The target is sterile alpha motif domain-containing protein 12: SQPGYVKLSKPVALWTQQDVCKWLKKHCPNQHQIYSDSFKQHDITGRALMRLTDRKLERMGIMQDTQRQHILQQVLQLRVREEVRTLQLLTQGTATSGGSSLIAYSQQRRTRHPKQI

The starting binder is a nanobody (VHH): EVQLVESGGGLVQPGGSLTLSCAASGFTISDYAMAWYRQAPGKKRELVAGILITDFTLYMDSVKGRFTISRDNAKNSVYLQMNSLRAEDTAVYYCATARVLDDRKYPNGEFALWGQGTLVTVSS

Predicted starting complex, target first:
Amino acid sequence: SQPGYVKLSKPVALWTQQDVCKWLKKHCPNQHQIYSDSFKQHDITGRALMRLTDRKLERMGIMQDTQRQHILQQVLQLRVREEVRTLQLLTQGTATSGGSSLIAYSQQRRTRHPKQI
Amino acid sequence: EVQLVESGGGLVQPGGSLTLSCAASGFTISDYAMAWYRQAPGKKRELVAGILITDFTLYMDSVKGRFTISRDNAKNSVYLQMNSLRAEDTAVYYCATARVLDDRKYPNGEFALWGQGTLVTVSS
């Protein structure tokens, strides 16, 4: 049987700069301690986070390669988790052709705007 | 028109092998996460294997080491190689695409496309 819908966090594409900083603190605490202001100054939202490159991080003042690579590895893991979550959601919606988990997902998260994480 | 068409299902004995194919038309598969799902009689549909936009692959625990997902971008197709088949693998197998989140609006950035399915029967 189906115990219910998977409880979902806000998609990364909708993350605000504050959401990104919370994520950075959890997954890159050393870089957050040093560079959280740089992430704020450059307005790194979820969309910008998903598109970060080595060069962009260097332009943001993160001059040590090891620190940049750690951030990029965590971003890659976040992308993988987002894609996996999306594939898992397909098991919960209608099985009809063109069915969308989006409707069920939106109905469960009754807010005026997707919540911050 | 966008569609996914599965093929390659059939009757096979335990320990045997099958290759499932999923041909996509109307869109480019390399832009999406692609996956195989299966549904056995009386059971819920389950995610069997996926291949992500980043080329990472994932598998349900019971098929790890036996099944391999791959894609051929030139043929716009996804494959599931199934080895060491067991009776419990009997199911209708579906190919599906999961859309990467649109960076405009949350509700408008997601949809799914499913094939019609191909039956795999593993029986002695």

The site centres on a helical stretch of the target, where charged R79, E82 and E83 lie among hydrophobic V80, L87 and L90. In the starting design, the binder's CDR2 covers target L76, R79, V80 and E83. Binder A33, A35 and L47 gather around target L87, and framework Y37 hydrogen bonds to its backbone. CDR3 reaches target T86, L87, L90 and the loop residue P11. Numbering is sequential along each chain and follows no antibody scheme.

All structures and binding outcomes here are computed, not measured. Each trial makes one mutation in the best binder so far, called the reference.

Trial 1 is E110R in CDR3, where the glutamate only grazes target P11, S101, L102 and Y105. The mutation is predicted to help binding greatly, and it enters the reference. The binder repositions, and the arginine forms a salt bridge with target E82, hydrogen bonds to T86 and lies against P11 and L89. Replacing a negative charge with a positive one near E82 probably explains much of the gain, even with target R85 close by.

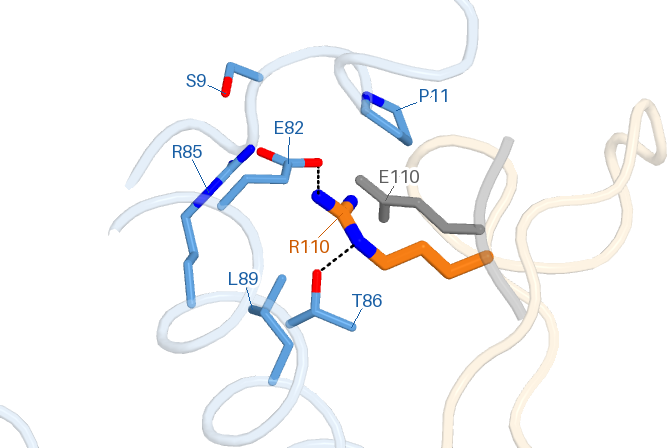
E110R with target P11, E82, R85, T86 and L89, showing the old side chain in gray, the new one in orange and target residues in blue. In every panel, a dashed line is a polar contact in that particular model; the description keeps to bonds found in a majority of the models.

Trial 2, A33R, changes a CDR1 alanine that rests against target E83 and L87. In this model, it leaves the binder worse at binding. The arginine makes a salt bridge with E83 and touches T86 and L87, but the binder moves, and its I53 loses both its packing and its backbone hydrogen bond to E83. The new salt bridge apparently does not repay what it displaces.

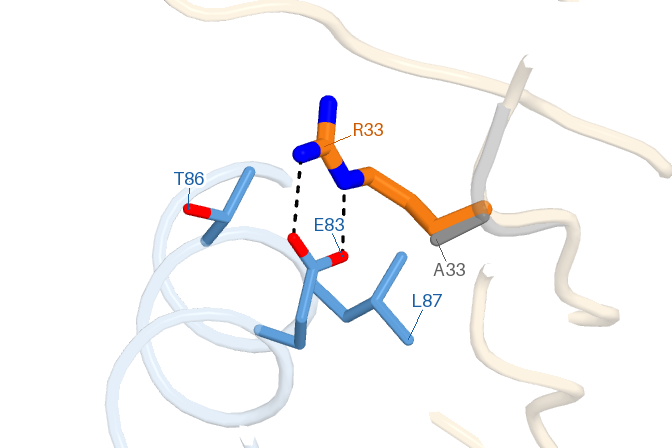
A33R with target E83, T86 and L87.

Trial 3, A33H, puts a histidine in the same spot beside target E83 and L87. This pushes predicted binding sharply downward. The variant cannot be placed reliably on the target, so its contacts are unknown. A rigid ring may simply not fit where a methyl group sat.

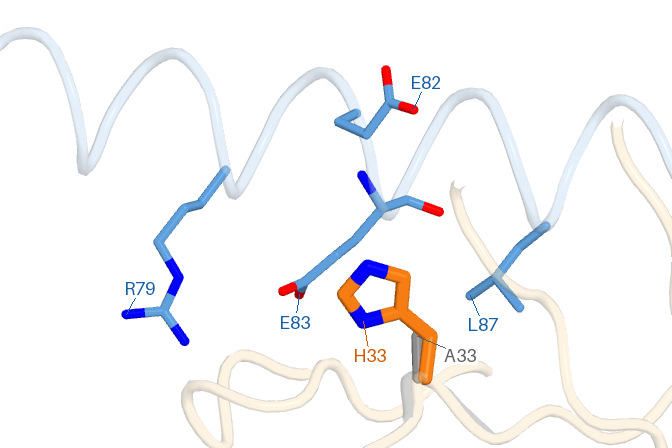
A33H with target R79, E82, E83 and L87.

Trial 4 is L101F, at a CDR3 leucine with no consistent target contact. Compared with the reference, it produces about equivalent computed binding and is not kept. The phenylalanine finds no lasting partner either. The binder settles differently and adds contacts elsewhere, with target R79, L14 and K10, to no evident benefit.

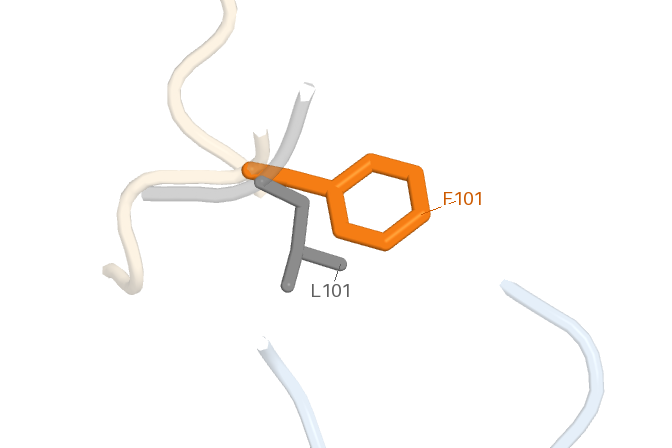
L101F, with no target residue near enough to draw.

Trial 5, F56D, replaces a CDR2 phenylalanine that leans on target V80. The variant is predicted to underperform the reference. The binder shifts, and the aspartate makes no regular contact with the target. A short, charged side chain is probably a poor substitute for a ring beside a valine.

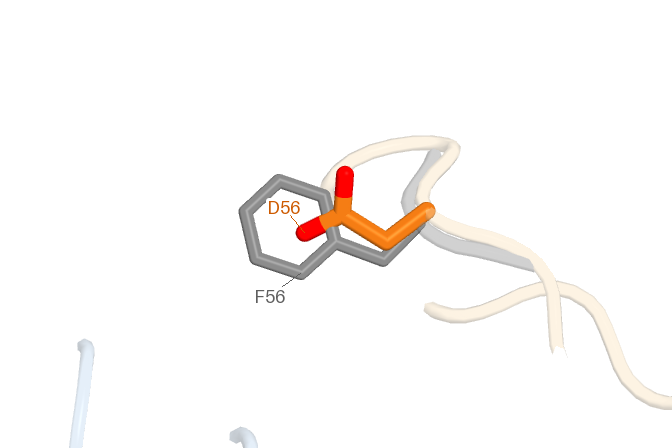
F56D, with no target residue within drawing range.

Trial 6 is R110Y. The arginine pairs with target E82, hydrogen bonds to T86 and touches P11 and L89. The mutation seems to hurt modelled binding. Yet in an altered pose the tyrosine touches target L8, P11, T86 and L89, hydrogen bonds to E82 and R85, and pairs its backbone with those of I103 and A104. The salt bridge is gone, as is the contact of binder L52 with target V84. Charge pairing may matter more here than breadth of contact.

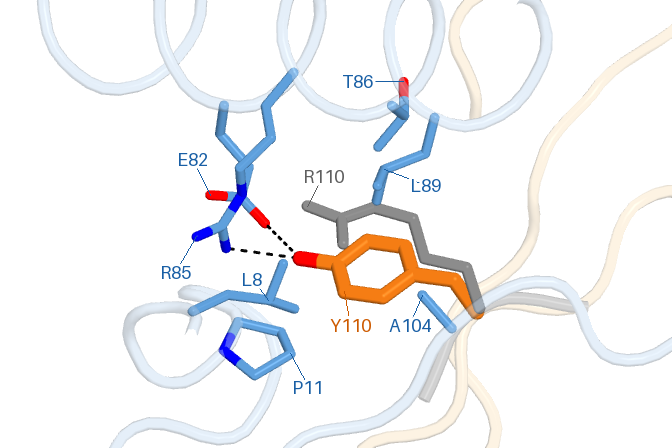
R110Y with target L8, P11, E82, R85, T86, L89 and A104.

Trial 7, A98D, alters a CDR3 alanine that lightly brushes target T86 and L90 in the reference. In this model, the binder becomes far worse at binding. No dependable pose emerges, so contacts cannot say why. One possibility is the cost of shielding a charge from water beside the target's leucines.

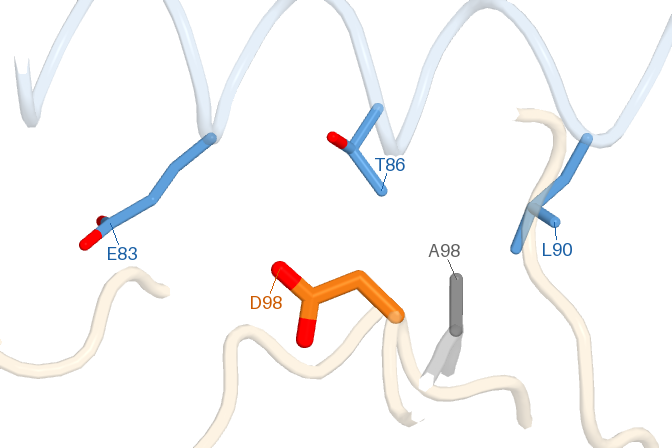
A98D with target E83, T86 and L90.

Trial 8, N108Q, lengthens a CDR3 amide that skims target K10, P11 and L14. Predicted binding goes essentially nowhere, and N108 stays. The pose adjusts, leaving the glutamine in faint contact with P11. Swapping similar side chains at so loose a contact probably changes little.

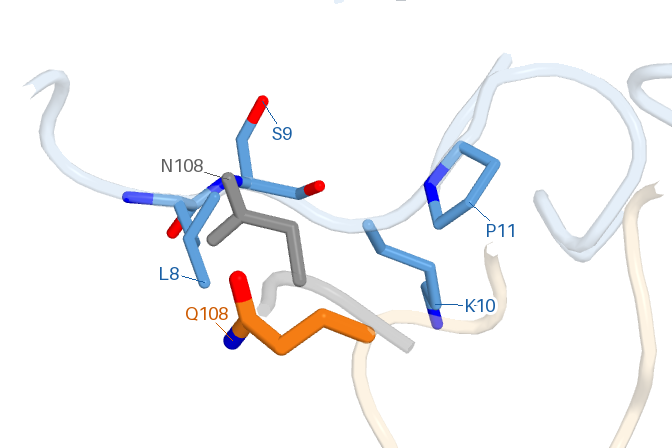
N108Q with target L8, S9, K10 and P11.

Trial 9, A33I, gives a branched hydrophobic side chain to the CDR1 position touching target E83 and L87. It produces looser computed binding than the reference. The isoleucine keeps both contacts and adds T86, but the binder moves and its L52 leaves target V84. A new salt bridge from binder D102 to target R47 does not make up the difference. Since arginine, histidine and isoleucine all trail alanine, size is the likely shared problem.

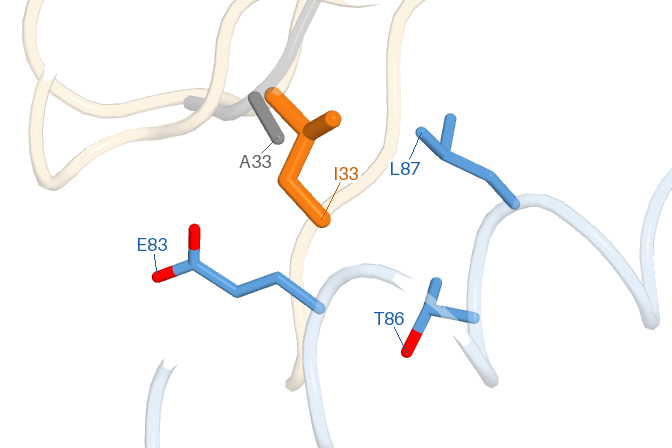
A33I with target E83, T86 and L87.

Trial 10 is T97I, at the base of CDR3, where the threonine just reaches target L90. The variant's predicted binding falls far short of the reference. Its placement is too uncertain for contacts to explain this. The threonine hydroxyl might help support the loop's shape.

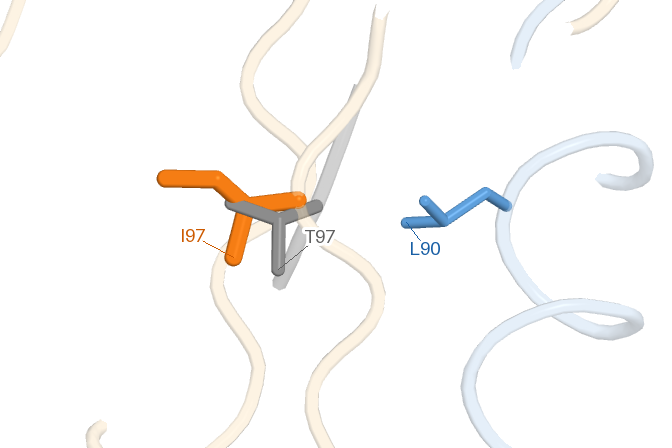
T97I with target L90.

Trial 11, F56R, puts a positive charge in place of the CDR2 ring that meets target V80. The mutation is predicted to hurt binding badly. The binder is displaced, and the arginine has no stable hold on the target. With both charges disfavored, the loss of hydrophobic character is a plausible cause.

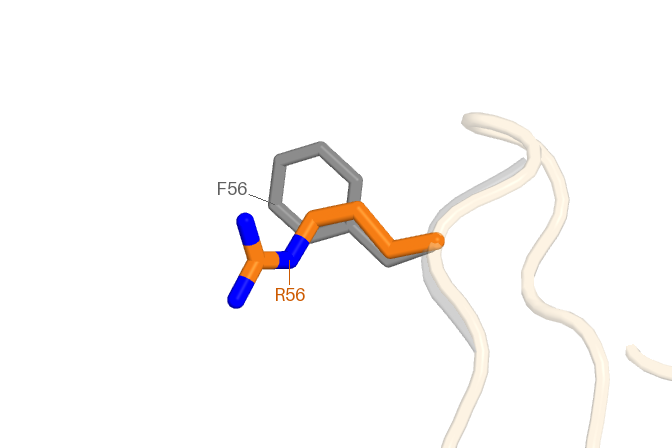
F56R, with no target residue close enough to show.

Trial 12 is F111L, at a CDR3 phenylalanine that has no persistent target contact. In this model, it leaves the binder better at binding, and it joins E110R in the reference. The leucine lightly touches target S101 and L102, while a change of pose brings binder D102 against target L14. The smaller side chain may let CDR3 settle more comfortably, though such light contacts explain the gain only in part.

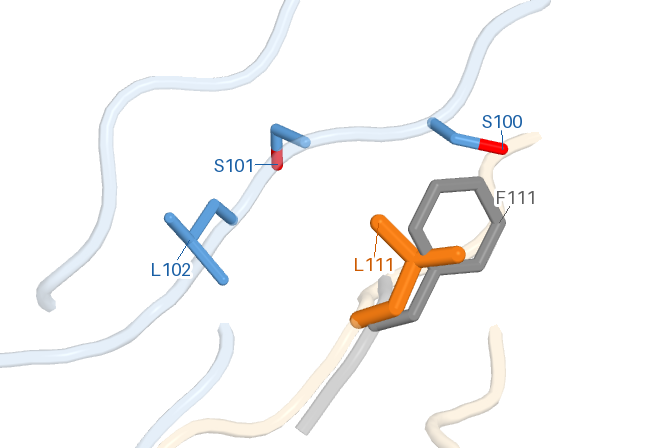
F111L with target S100, S101 and L102.

Trial 13, F56I, exchanges the ring beside target V80 for an aliphatic side chain. Computed binding stays about level, and F56 is retained. The isoleucine only grazes V80, yet it is tolerated where aspartate and arginine are not. This suggests that the position needs to be nonpolar but need not be aromatic.

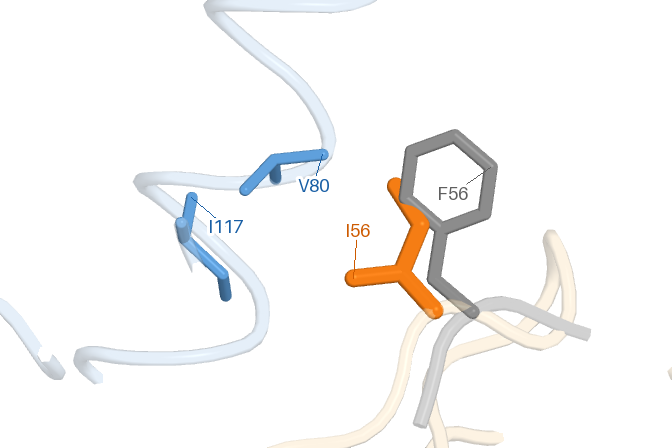
F56I with target V80 and I117.

Trial 14 is I53T in CDR2. The isoleucine lies against target E83 and hydrogen bonds to it through the binder's backbone. The mutation produces tighter predicted binding and is carried into the reference. Threonine preserves both interactions and adds hydrogen bonds to target R79 and E83. It is branched like isoleucine, but its hydroxyl probably suits these charged neighbours better than hydrocarbon does.

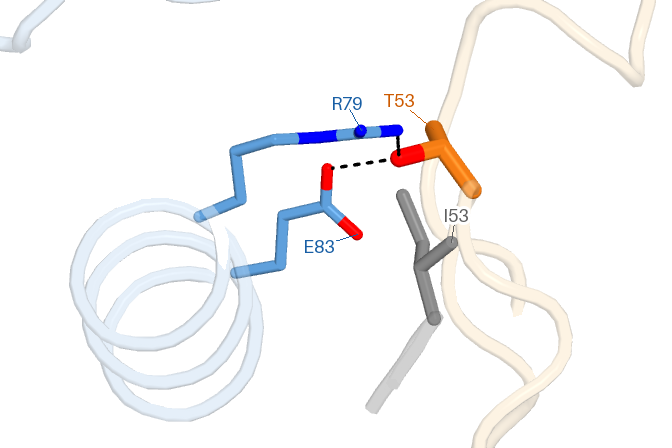
I53T with target R79 and E83.

Trial 15, V100F, enlarges a CDR3 valine nestled against target P11, A13 and L14. The variant is expected to underperform the reference in binding. Phenylalanine keeps only the P11 contact, and binder R110 loses touch with target L89. The ring seems too bulky to sit on this patch as valine does.

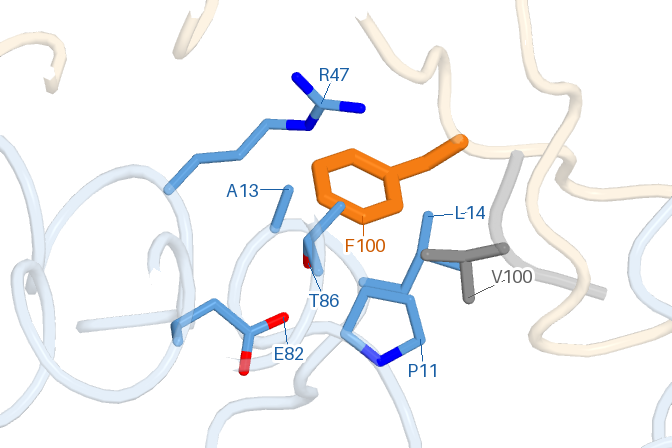
V100F with target P11, A13, L14, R47, E82 and T86.

Trial 16 is L111I. In the current reference, this CDR3 leucine rests on target S100 and S101. The mutation seems not to matter for predicted binding, and L111 stays. Isoleucine retains only a glancing contact with S100, which suggests that close packing on this target loop is not essential.

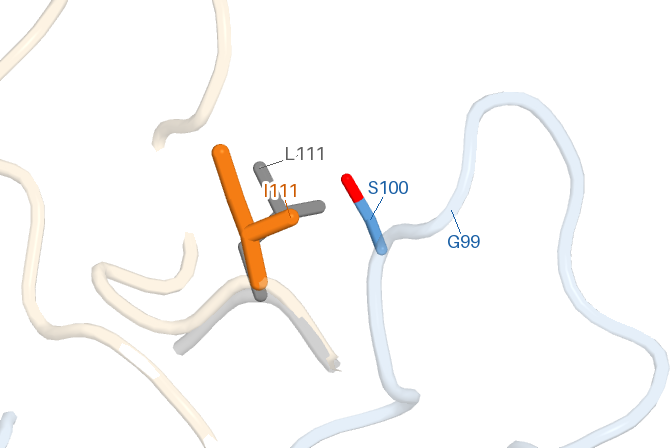
L111I with target G99 and S100.

Trial 17, A98W, places a large ring at the CDR3 alanine that faintly contacts target T86 and L90. In this model, the binder appears no better or worse at binding, so A98 remains. Tryptophan sits against both residues. Binder R45 and W114 gain contact with target T91, while binder R110 trades target L89 for L8. There is evidently room here, so the trouble with aspartate is more likely charge than size.

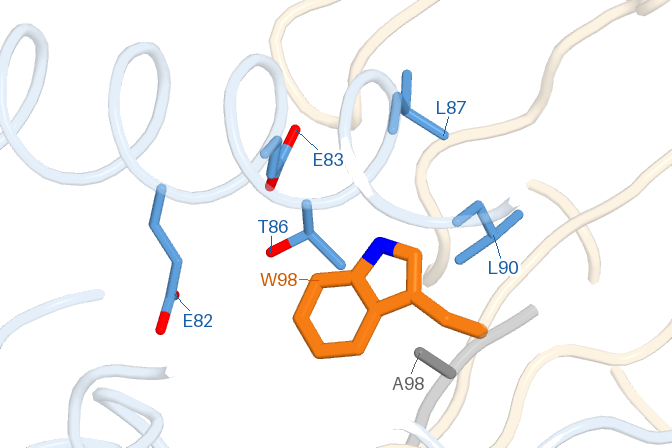
A98W with target E82, E83, T86, L87 and L90.

Trial 18, R99D, reverses the charge of a CDR3 residue with no regular partner on the target. It pushes predicted binding downward. The aspartate has no partner either, but the binder moves: its V100 loses target P11 and L14, and its D102 also loses L14. The arginine may act indirectly, by holding CDR3 in a useful shape.

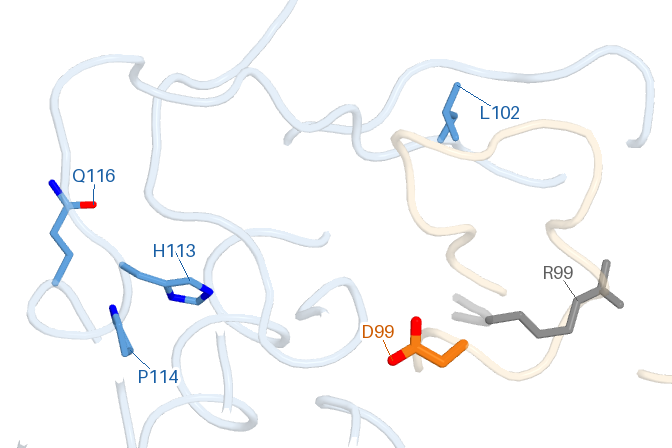
R99D with target L102, H113, P114 and Q116.

The best design overall carries E110R, F111L and I53T. It is predicted to bind far better than the start, and its interface is modelled with confidence.

Its sequence is: EVQLVESGGGLVQPGGSLTLSCAASGFTISDYAMAWYRQAPGKKRELVAGILTTDFTLYMDSVKGRFTISRDNAKNSVYLQMNSLRAEDTAVYYCATARVLDDRKYPNGRLALWGQGTLVTVSS

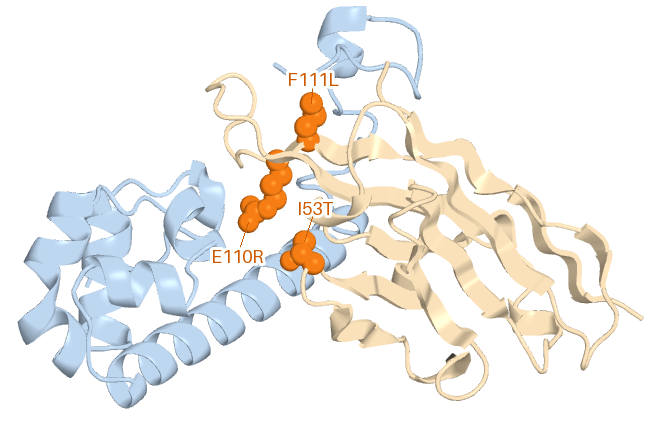
The whole final complex, with the target pale blue, the binder pale orange and the side chains changed by I53T, E110R and F111L as orange spheres.

Against this target, the predictions favor a binder that covers the hydrophobic face of the helix and gives its charged residues polar partners. Binder A33, A35, Y37 and L47 surround target L87, binder Y37 and W114 cover target L90, and binder L52 lies across target V80, E83 and V84. Of these binder positions only 33 is varied, and it does best when small. For the charged residues, the predictions favor arginine at binder position 110, paired with target E82, and threonine at 53, hydrogen bonded to target R79 and E83.

Around this core, the binder fares best with a compact valine at 100, against target P11, A13 and L14. Leucine or isoleucine serves at 111, next to a backbone hydrogen bond between binder A112 and target S101. Position 56 accepts phenylalanine or isoleucine, and 98 accepts alanine or tryptophan, while 101 and 108 seem indifferent to the changes tried.

The predictions disfavor bulk at binder positions 33 and 100, either charge at 56, and aspartate at 98. They also favor keeping T97 and R99, although these make little direct contact with the target. Extra contacts alone are a poor guide, so each one gained should be weighed against what the rest of the interface gives up.